The target is a bacterial cyclic phosphodiesterase-like protein.

Target sequence: MTKETYSIWLQNSVHNKKIYDLIKRYASEENKDFFSPHVTLVSNINSEEKALKILQKLSDNKSSVIFDKVSTGDTYFQKLYLESSDNTYFFECVSKIEGWPSLWVPHLSLSYGDELPKSFDLGELNELIPITISFDTLSLYKTGPKVSEWKEITTLRLN

Starting nanobody, numbered sequentially along the chain: QVQLVESGGGLVQPGGSLRLSCAASGSTSGIVVIGWYRQAPGEQRESVASMILGTYIDYADSVKGRFTISRDNAKNTVALQMNSLKPEDTAVYYCHALDRSGGFLDAYWGQGTQVTVSS

The predicted pose of the binder on its target:
Amino acid sequence: MTKETYSIWLQNSVHNKKIYDLIKRYASEENKDFFSPHVTLVSNINSEEKALKILQKLSDNKSSVIFDKVSTGDTYFQKLYLESSDNTYFFECVSKIEGWPSLWVPHLSLSYGDELPKSFDLGELNELIPITISFDTLSLYKTGPKVSEWKEITTLRLN
Amino acid sequence: QVQLVESGGGLVQPGGSLRLSCAASGSTSGIVVIGWYRQAPGEQRESVASMILGTYIDYADSVKGRFTISRDNAKNTVALQMNSLKPEDTAVYYCHALDRSGGFLDAYWGQGTQVTVSS
Repeated sequence: MTKETYSIWLQNSVHNKKIYDLIKRYASEENKDFFSPHVTLVSNINSEEKALKILQKLSDNKSSVIFDKVSTGDTYFQKLYLESSDNTYFFECVSKIEGWPSLWVPHLSLSYGDELPKSFDLGELNELIPITISFDTLSLYKTGPKVSEWKEITTLRLN
Repeated sequence: QVQLVESGGGLVQPGGSLRLSCAASGSTSGIVVIGWYRQAPGEQRESVASMILGTYIDYADSVKGRFTISRDNAKNTVALQMNSLKPEDTAVYYCHALDRSGGFLDAYWGQGTQVTVSS
């Protein structure tokens, strides 16, 4: 089993209703746990101290991002998600962190699992995009292999 | 609410030493990060030294080996011992804290204290 680690997420104090309802619907239909809408900025952090150190170095500006692409992937935690054609904001957020992978692609997950959700319909999702998501918080989470055990530790409001 | 008050700034020659102190008061039990930032004229504010969750210490590369952050035996104070000072250390030094209260981190800043390293 994967060890529990810390992650830092961009989030919303007021969630986009369409995104929130969609994540909730897929989770409910698949009999899986709901997860809060987010974009992961940093993951696999091995201590709370290190997570707080990293959080101090992240850009603290809020912004809105247009997600305009529906994507699917091969892994449990990157299965069905939205992407943006303009990731400048996300790269600026992490610009002061040493060793950031150059090929990182920010994404907003809609569903996790070994398979796509049964009600997945590309036509439905293409009518959803382009969609503007406002990010105004950085959240520190303790995460592990079970979504039901994910725990928000604290949240920093962005400027 | 947390209040932060710095002291110990001043004028010093290159190679000299100063000790800054930050007194924290108010509801301080939620502080998870406390430390020092500095801002030189025309520059962005930068982290200098931090004490995280009471035990983890982080320094900017430019000050490692010269500066030491510590808790003063005086109650609720954090000190920055600055040795081998250089002209490029000239800045306003700010005490900074992150307080975890009510599920959120709130940032607090002191008023700043000037450090000038000049012959």

Nothing here was measured: every structure and outcome comes from computer prediction.

Would ordering L98->D with L105->F give me a better predicted binder? In CDR3, L98 grazes target Q56, while L105 rests against target L55, T154 and L156 and pairs its backbone with T155.

Prediction: No, a far worse one, with no reliable docking position. Burying a charge or crowding a snug leucine site could each be responsible.

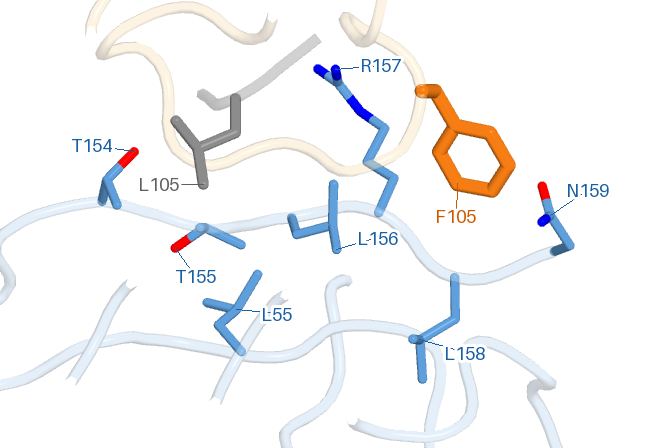
L105->F overlaid on the earlier pose near target L55 and T154 to N159, with the old side chain gray, the new one orange and the target blue. Throughout, dashed lines are the polar contacts of just the one model drawn; some don't hold up in repeat predictions, and the text doesn't count them.

With L53->I and F104->G, would the modelled hold be firmer? L53 in CDR2 touches target E48, E49 and L52, and F104 in CDR3 lies on target T155 and R157.

Prediction: No, far weaker, and the placement becomes uncertain. Glycine removes the ring and loosens the backbone, a plausible cost, though isoleucine may contribute.

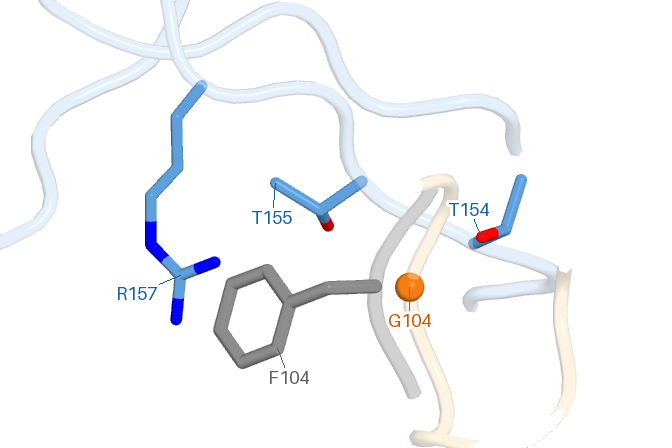
F104->G overlaid on the earlier pose beside target T154, T155 and R157.

Would T55->H with R100->S hurt the predicted grip? T55 in CDR2 has no lasting contact, while R100 in CDR3 forms a salt bridge with target E48 and touches T154.

Prediction: Yes, severely, leaving no dependable binding position. Serine cannot supply the salt bridge, which may explain the loss.

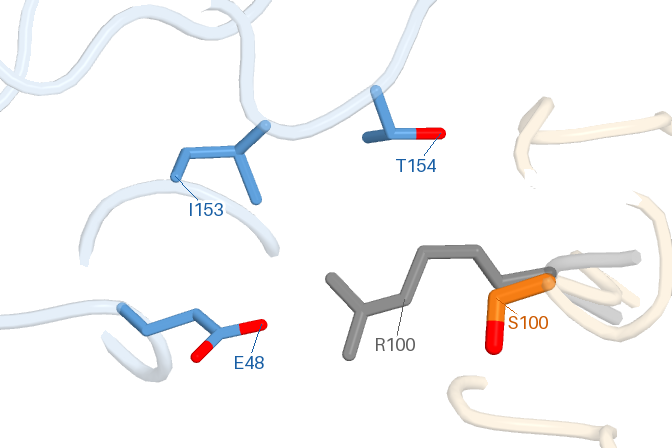
R100->S with target E48, I153 and T154.

Would D58->E with F104->V make a better predicted binder? D58 in CDR2 pairs its charge with target K53, and F104 covers target T155 and R157.

Prediction: No, a far worse one, without a convincing fit. Glutamate keeps the charge but reaches farther, and valine offers less surface than a ring. Either could matter.

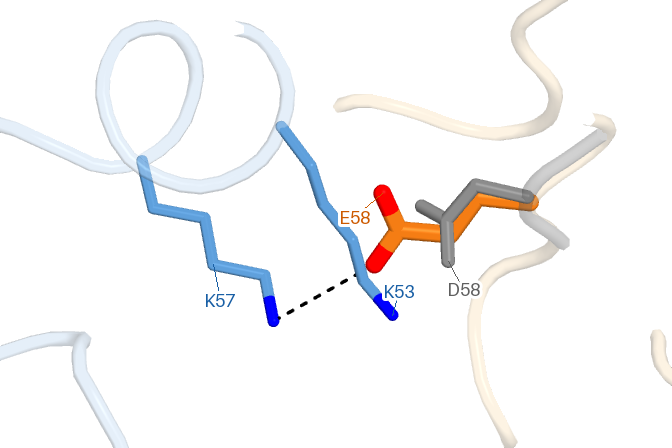
D58->E with target K53 and K57.

With H96->R and D99->H in CDR3, would the modelled hold be firmer? H96 only brushes target Q56, and D99 makes no consistent contact.

Prediction: Yes, firmer, and both replacements enter the running best. R96 still only brushes Q56 and H99 stays clear of the target, so the contacts do not explain the gain.

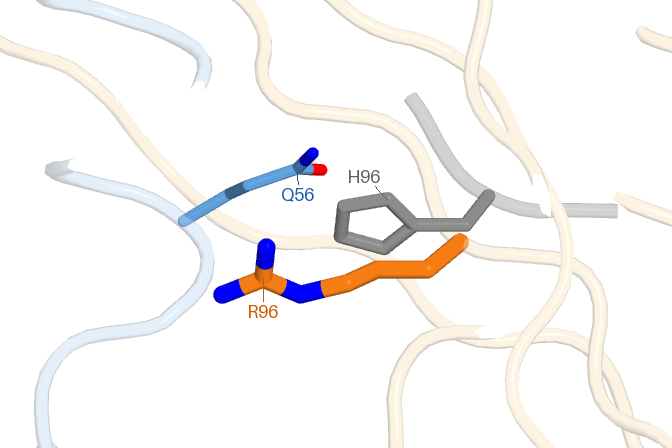
H96->R beside target Q56.

Would V33->Y with D58->R hurt the predicted grip? V33 in CDR1 leans on target L52, and D58 now forms salt bridges with target K53 and K57.

Prediction: Yes, greatly, and no trustworthy complex emerges. Arginine facing lysines probably turns attraction into repulsion, and tyrosine may be too bulky.

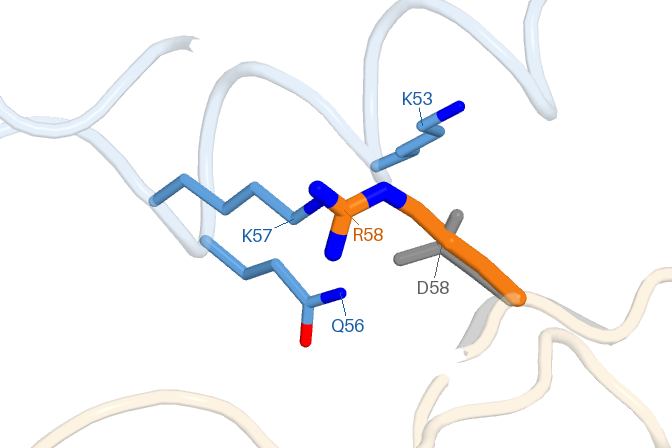
D58->R overlaid on the earlier pose near target K53, Q56 and K57.

Would ordering D58->N with G103->A give me a better predicted binder? D58 bridges to target K53 and K57, while G103 in CDR3 hydrogen-bonds through its backbone to target T154 and T155.

Prediction: No, a far worse one. Neutral N58 touches K53 but forms no salt bridge, and A103 keeps only the T155 bond. New hydrogen bonds from binder Y37 and R96 to target Q56 apparently cannot compensate.

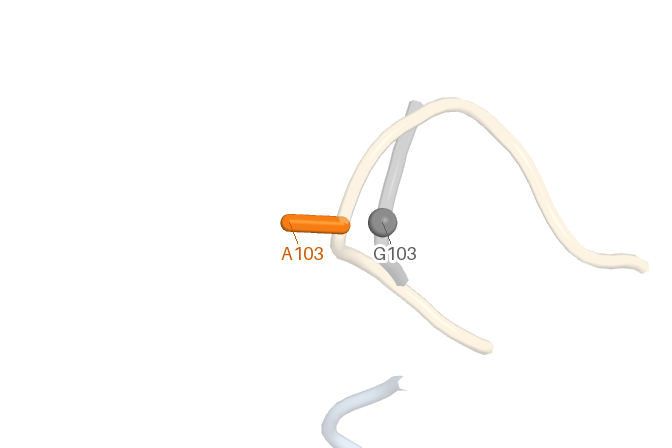
G103->A, with no target residue near enough to be drawn.

With L53->R and Y56->L in CDR2, would the modelled hold be firmer? L53 sits against target E48, E49 and L52, and Y56 against target E49 and K53.

Prediction: Yes, firmer, and this candidate becomes the running best. R53 forms a salt bridge with E48, while L56 preserves the tyrosine's contacts. Framework residues Y37 and Q44 gain hydrogen bonds to target Q56 and E92. A positive charge plausibly suits this acidic end of the helix, though neither replacement is tested alone.

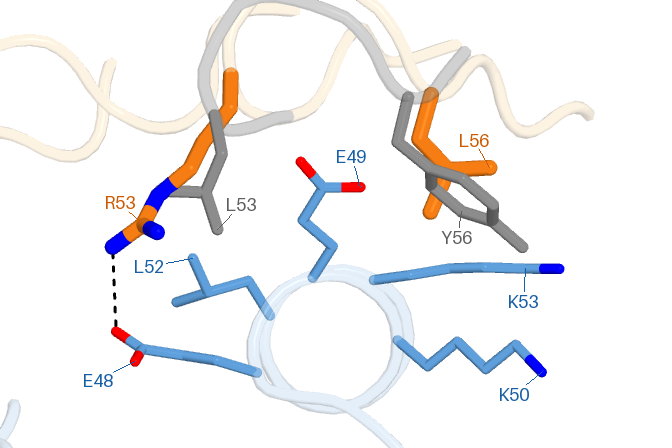
L53->R and Y56->L with target E48, E49, K50, L52 and K53.

Would I52->T with A107->S hurt the predicted grip? I52 in CDR2 nestles against target E49, L52 and K53, and A107 in CDR3 skims target L156.

Prediction: Yes, it would weaken it. T52 gains a hydrogen bond to E49 but leaves target L52, and binder R53 loses its bridge to E48. S107 still only skims L156. The polar gain seems a poor trade for hydrophobic contact.

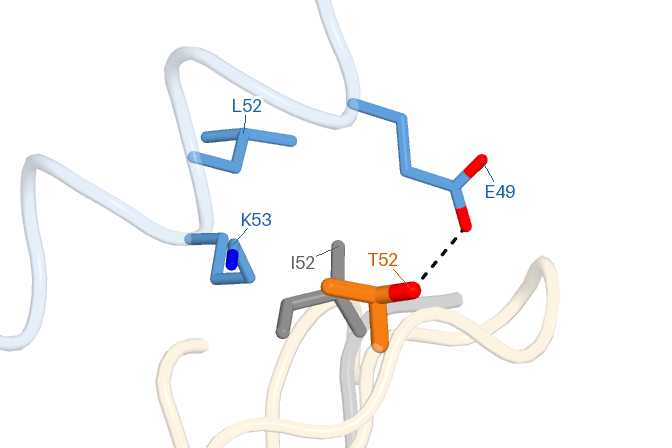
I52->T with target E49, L52 and K53.

Would S50->Y with Y59->W, both in CDR2, make a better predicted binder? S50 hydrogen-bonds to target Q56, and Y59 lightly touches target K57 and E98.

Prediction: No, a worse one. Y50 lies against target K53 and Q56 and bonds to the K53 backbone, while W59 finds no stable partner. Binder V32, Q44 and E46 lose contacts with target L52, E92 and K96, suggesting that the added bulk shifts the nanobody.

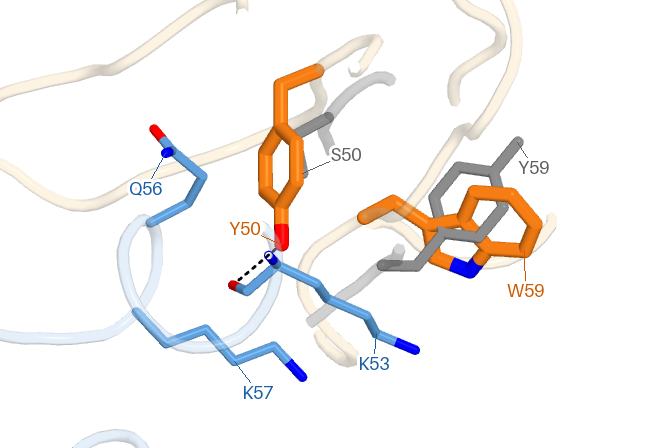
S50->Y and Y59->W with target K53, Q56 and K57.

With I52->V and R100->T, would the modelled hold be firmer? I52 contacts target E49, L52 and K53, while R100 bridges to target E48 and bonds to the I153 backbone.

Prediction: No, far weaker. V52 keeps the same partners, but T100 no longer engages the target. Losing arginine is the likelier cause, though the smaller valine may share the blame.

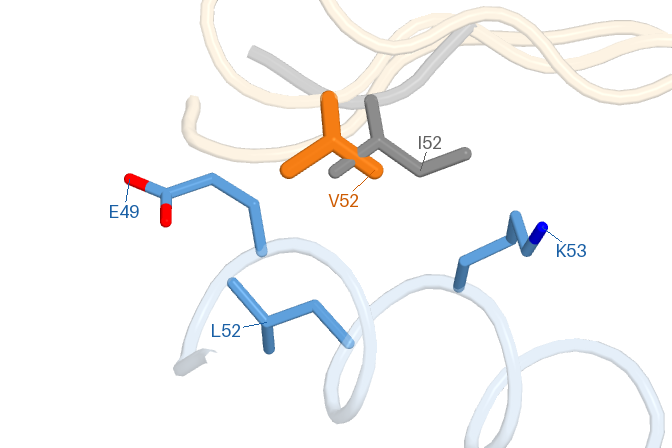
I52->V with target E49, L52 and K53.

Would T28->V with V33->H in CDR1 hurt the predicted grip? T28 has no persistent contact, and V33 now rests on target Q56.

Prediction: No, it would improve it greatly, and both replacements join the running best. V28 stays off the target. H33 lies against Q56, as binder S50 and I52 now do, and binder Q44 moves its hydrogen bond from target E92 to S95. A closer fit around Q56 may be the reason, although some contacts are lost, including that of binder V32 with target L52.

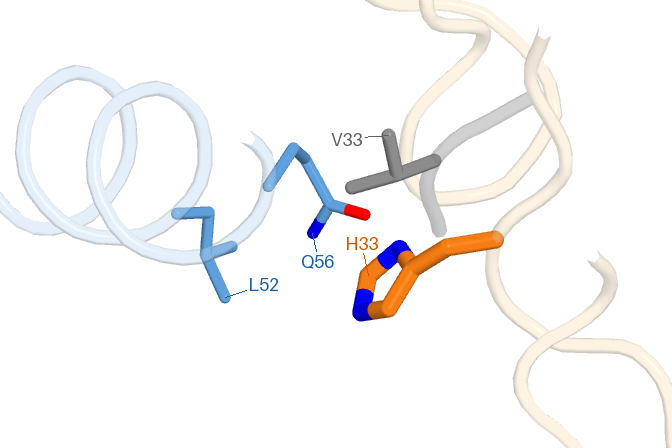
V33->H with target L52 and Q56.

Would ordering S101->G with F104->Y in CDR3 give me a better predicted binder? S101 just reaches target R157, and F104 lies across target T155 and R157.

Prediction: No, a far worse one, with no settled position. The added hydroxyl may fit poorly, or glycine may make the loop too flexible.

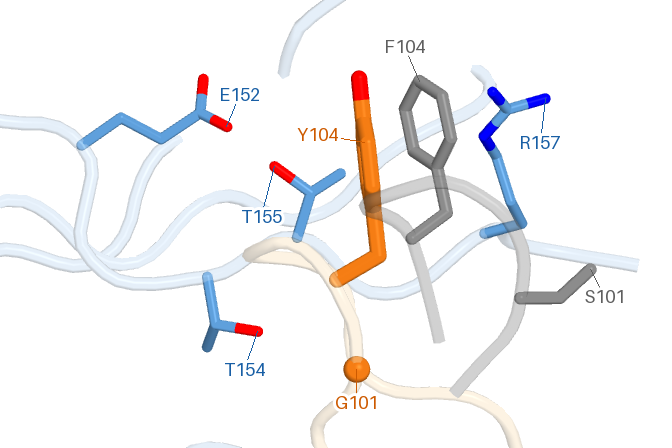
F104->Y and S101->G with target E152, T154, T155 and R157.

With L56->Y and R96->H, would the modelled hold be firmer? L56 touches target E49 and K53, while R96 now hydrogen-bonds to target Q56 and forms a salt bridge with D60.

Prediction: No, far weaker, and the docking becomes unreliable. Histidine is shorter and mostly neutral, so it probably cannot keep the D60 bridge. Both replacements restore starting residues, which suggests that their suitability depends on the surrounding sequence.

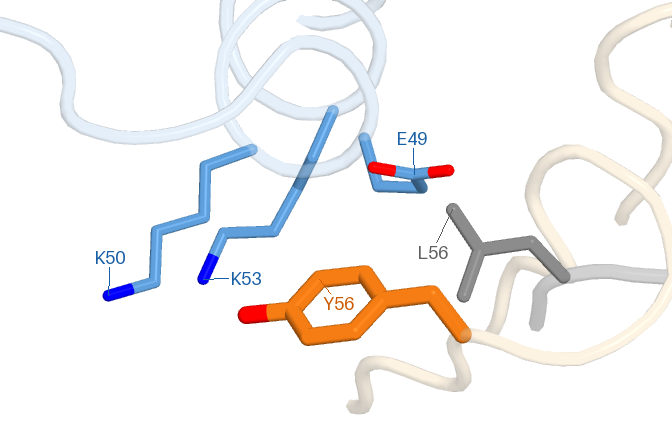
L56->Y with target E49, K50 and K53.

Would I52->L with L105->Q hurt the predicted grip? I52 fits against target L52, K53 and Q56. L105 touches target L156 and pairs its backbone with T155 and R157.

Prediction: Yes, severely, with no credible placement. Glutamine puts a polar group against a hydrophobic residue, and leucine branches differently from isoleucine, so either may spoil the fit.

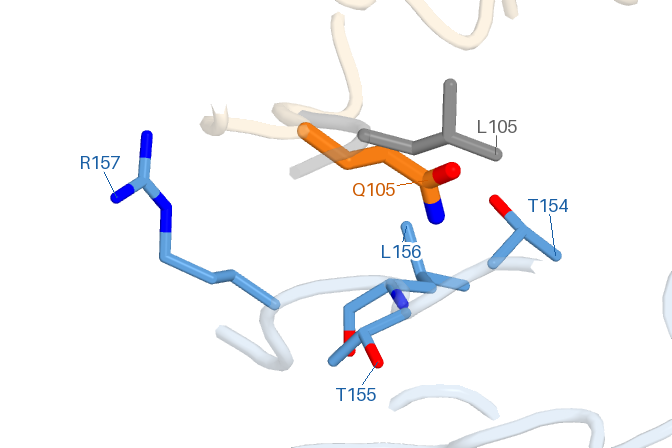
L105->Q overlaid on the earlier pose beside target T154 to R157.

The best design overall carries T28->V, V33->H, L53->R, Y56->L, H96->R and D99->H. It is predicted to bind far better than the starting nanobody, with a confidently modelled interface.

Final sequence: QVQLVESGGGLVQPGGSLRLSCAASGSVSGIVHIGWYRQAPGEQRESVASMIRGTLIDYADSVKGRFTISRDNAKNTVALQMNSLKPEDTAVYYCRALHRSGGFLDAYWGQGTQVTVSS

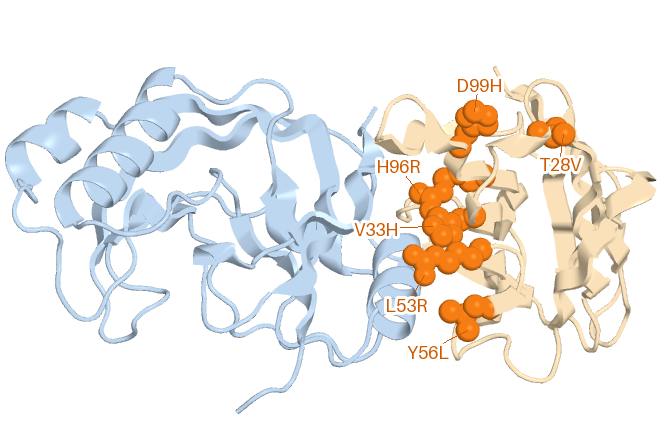
The final complex, with the target pale blue, the binder pale orange and the changed side chains as orange spheres.

The predictions favor a binder that engages both the target's helix from E48 to K57 and its strand from T154 to R157. Because replacements came in pairs, each preference is an inference.

Along the helix, they favor matched charges: binder R53 by target E48, D58 by K57, and R96 by D60 just beyond it. Binder I52 and L56 supply hydrophobic contact, while H33 and a small S50 fit around target Q56. Framework residues Y37, Q44 and E46 extend the interface to target Q56, S95 and K96.

Along the strand, they favor backbone pairing, with binder F104 over target T155 and R157, L105 against L156, and D106 offering a negative charge to R157.

They argue against replacing binder I52, D58, F104 or L105, since even conservative changes there appear only in candidates that fare worse. Extra bulk at binder position 50 or 103 also looks unfavorable, as does a short polar residue in place of R100, although that arginine has no clear contact in the final model.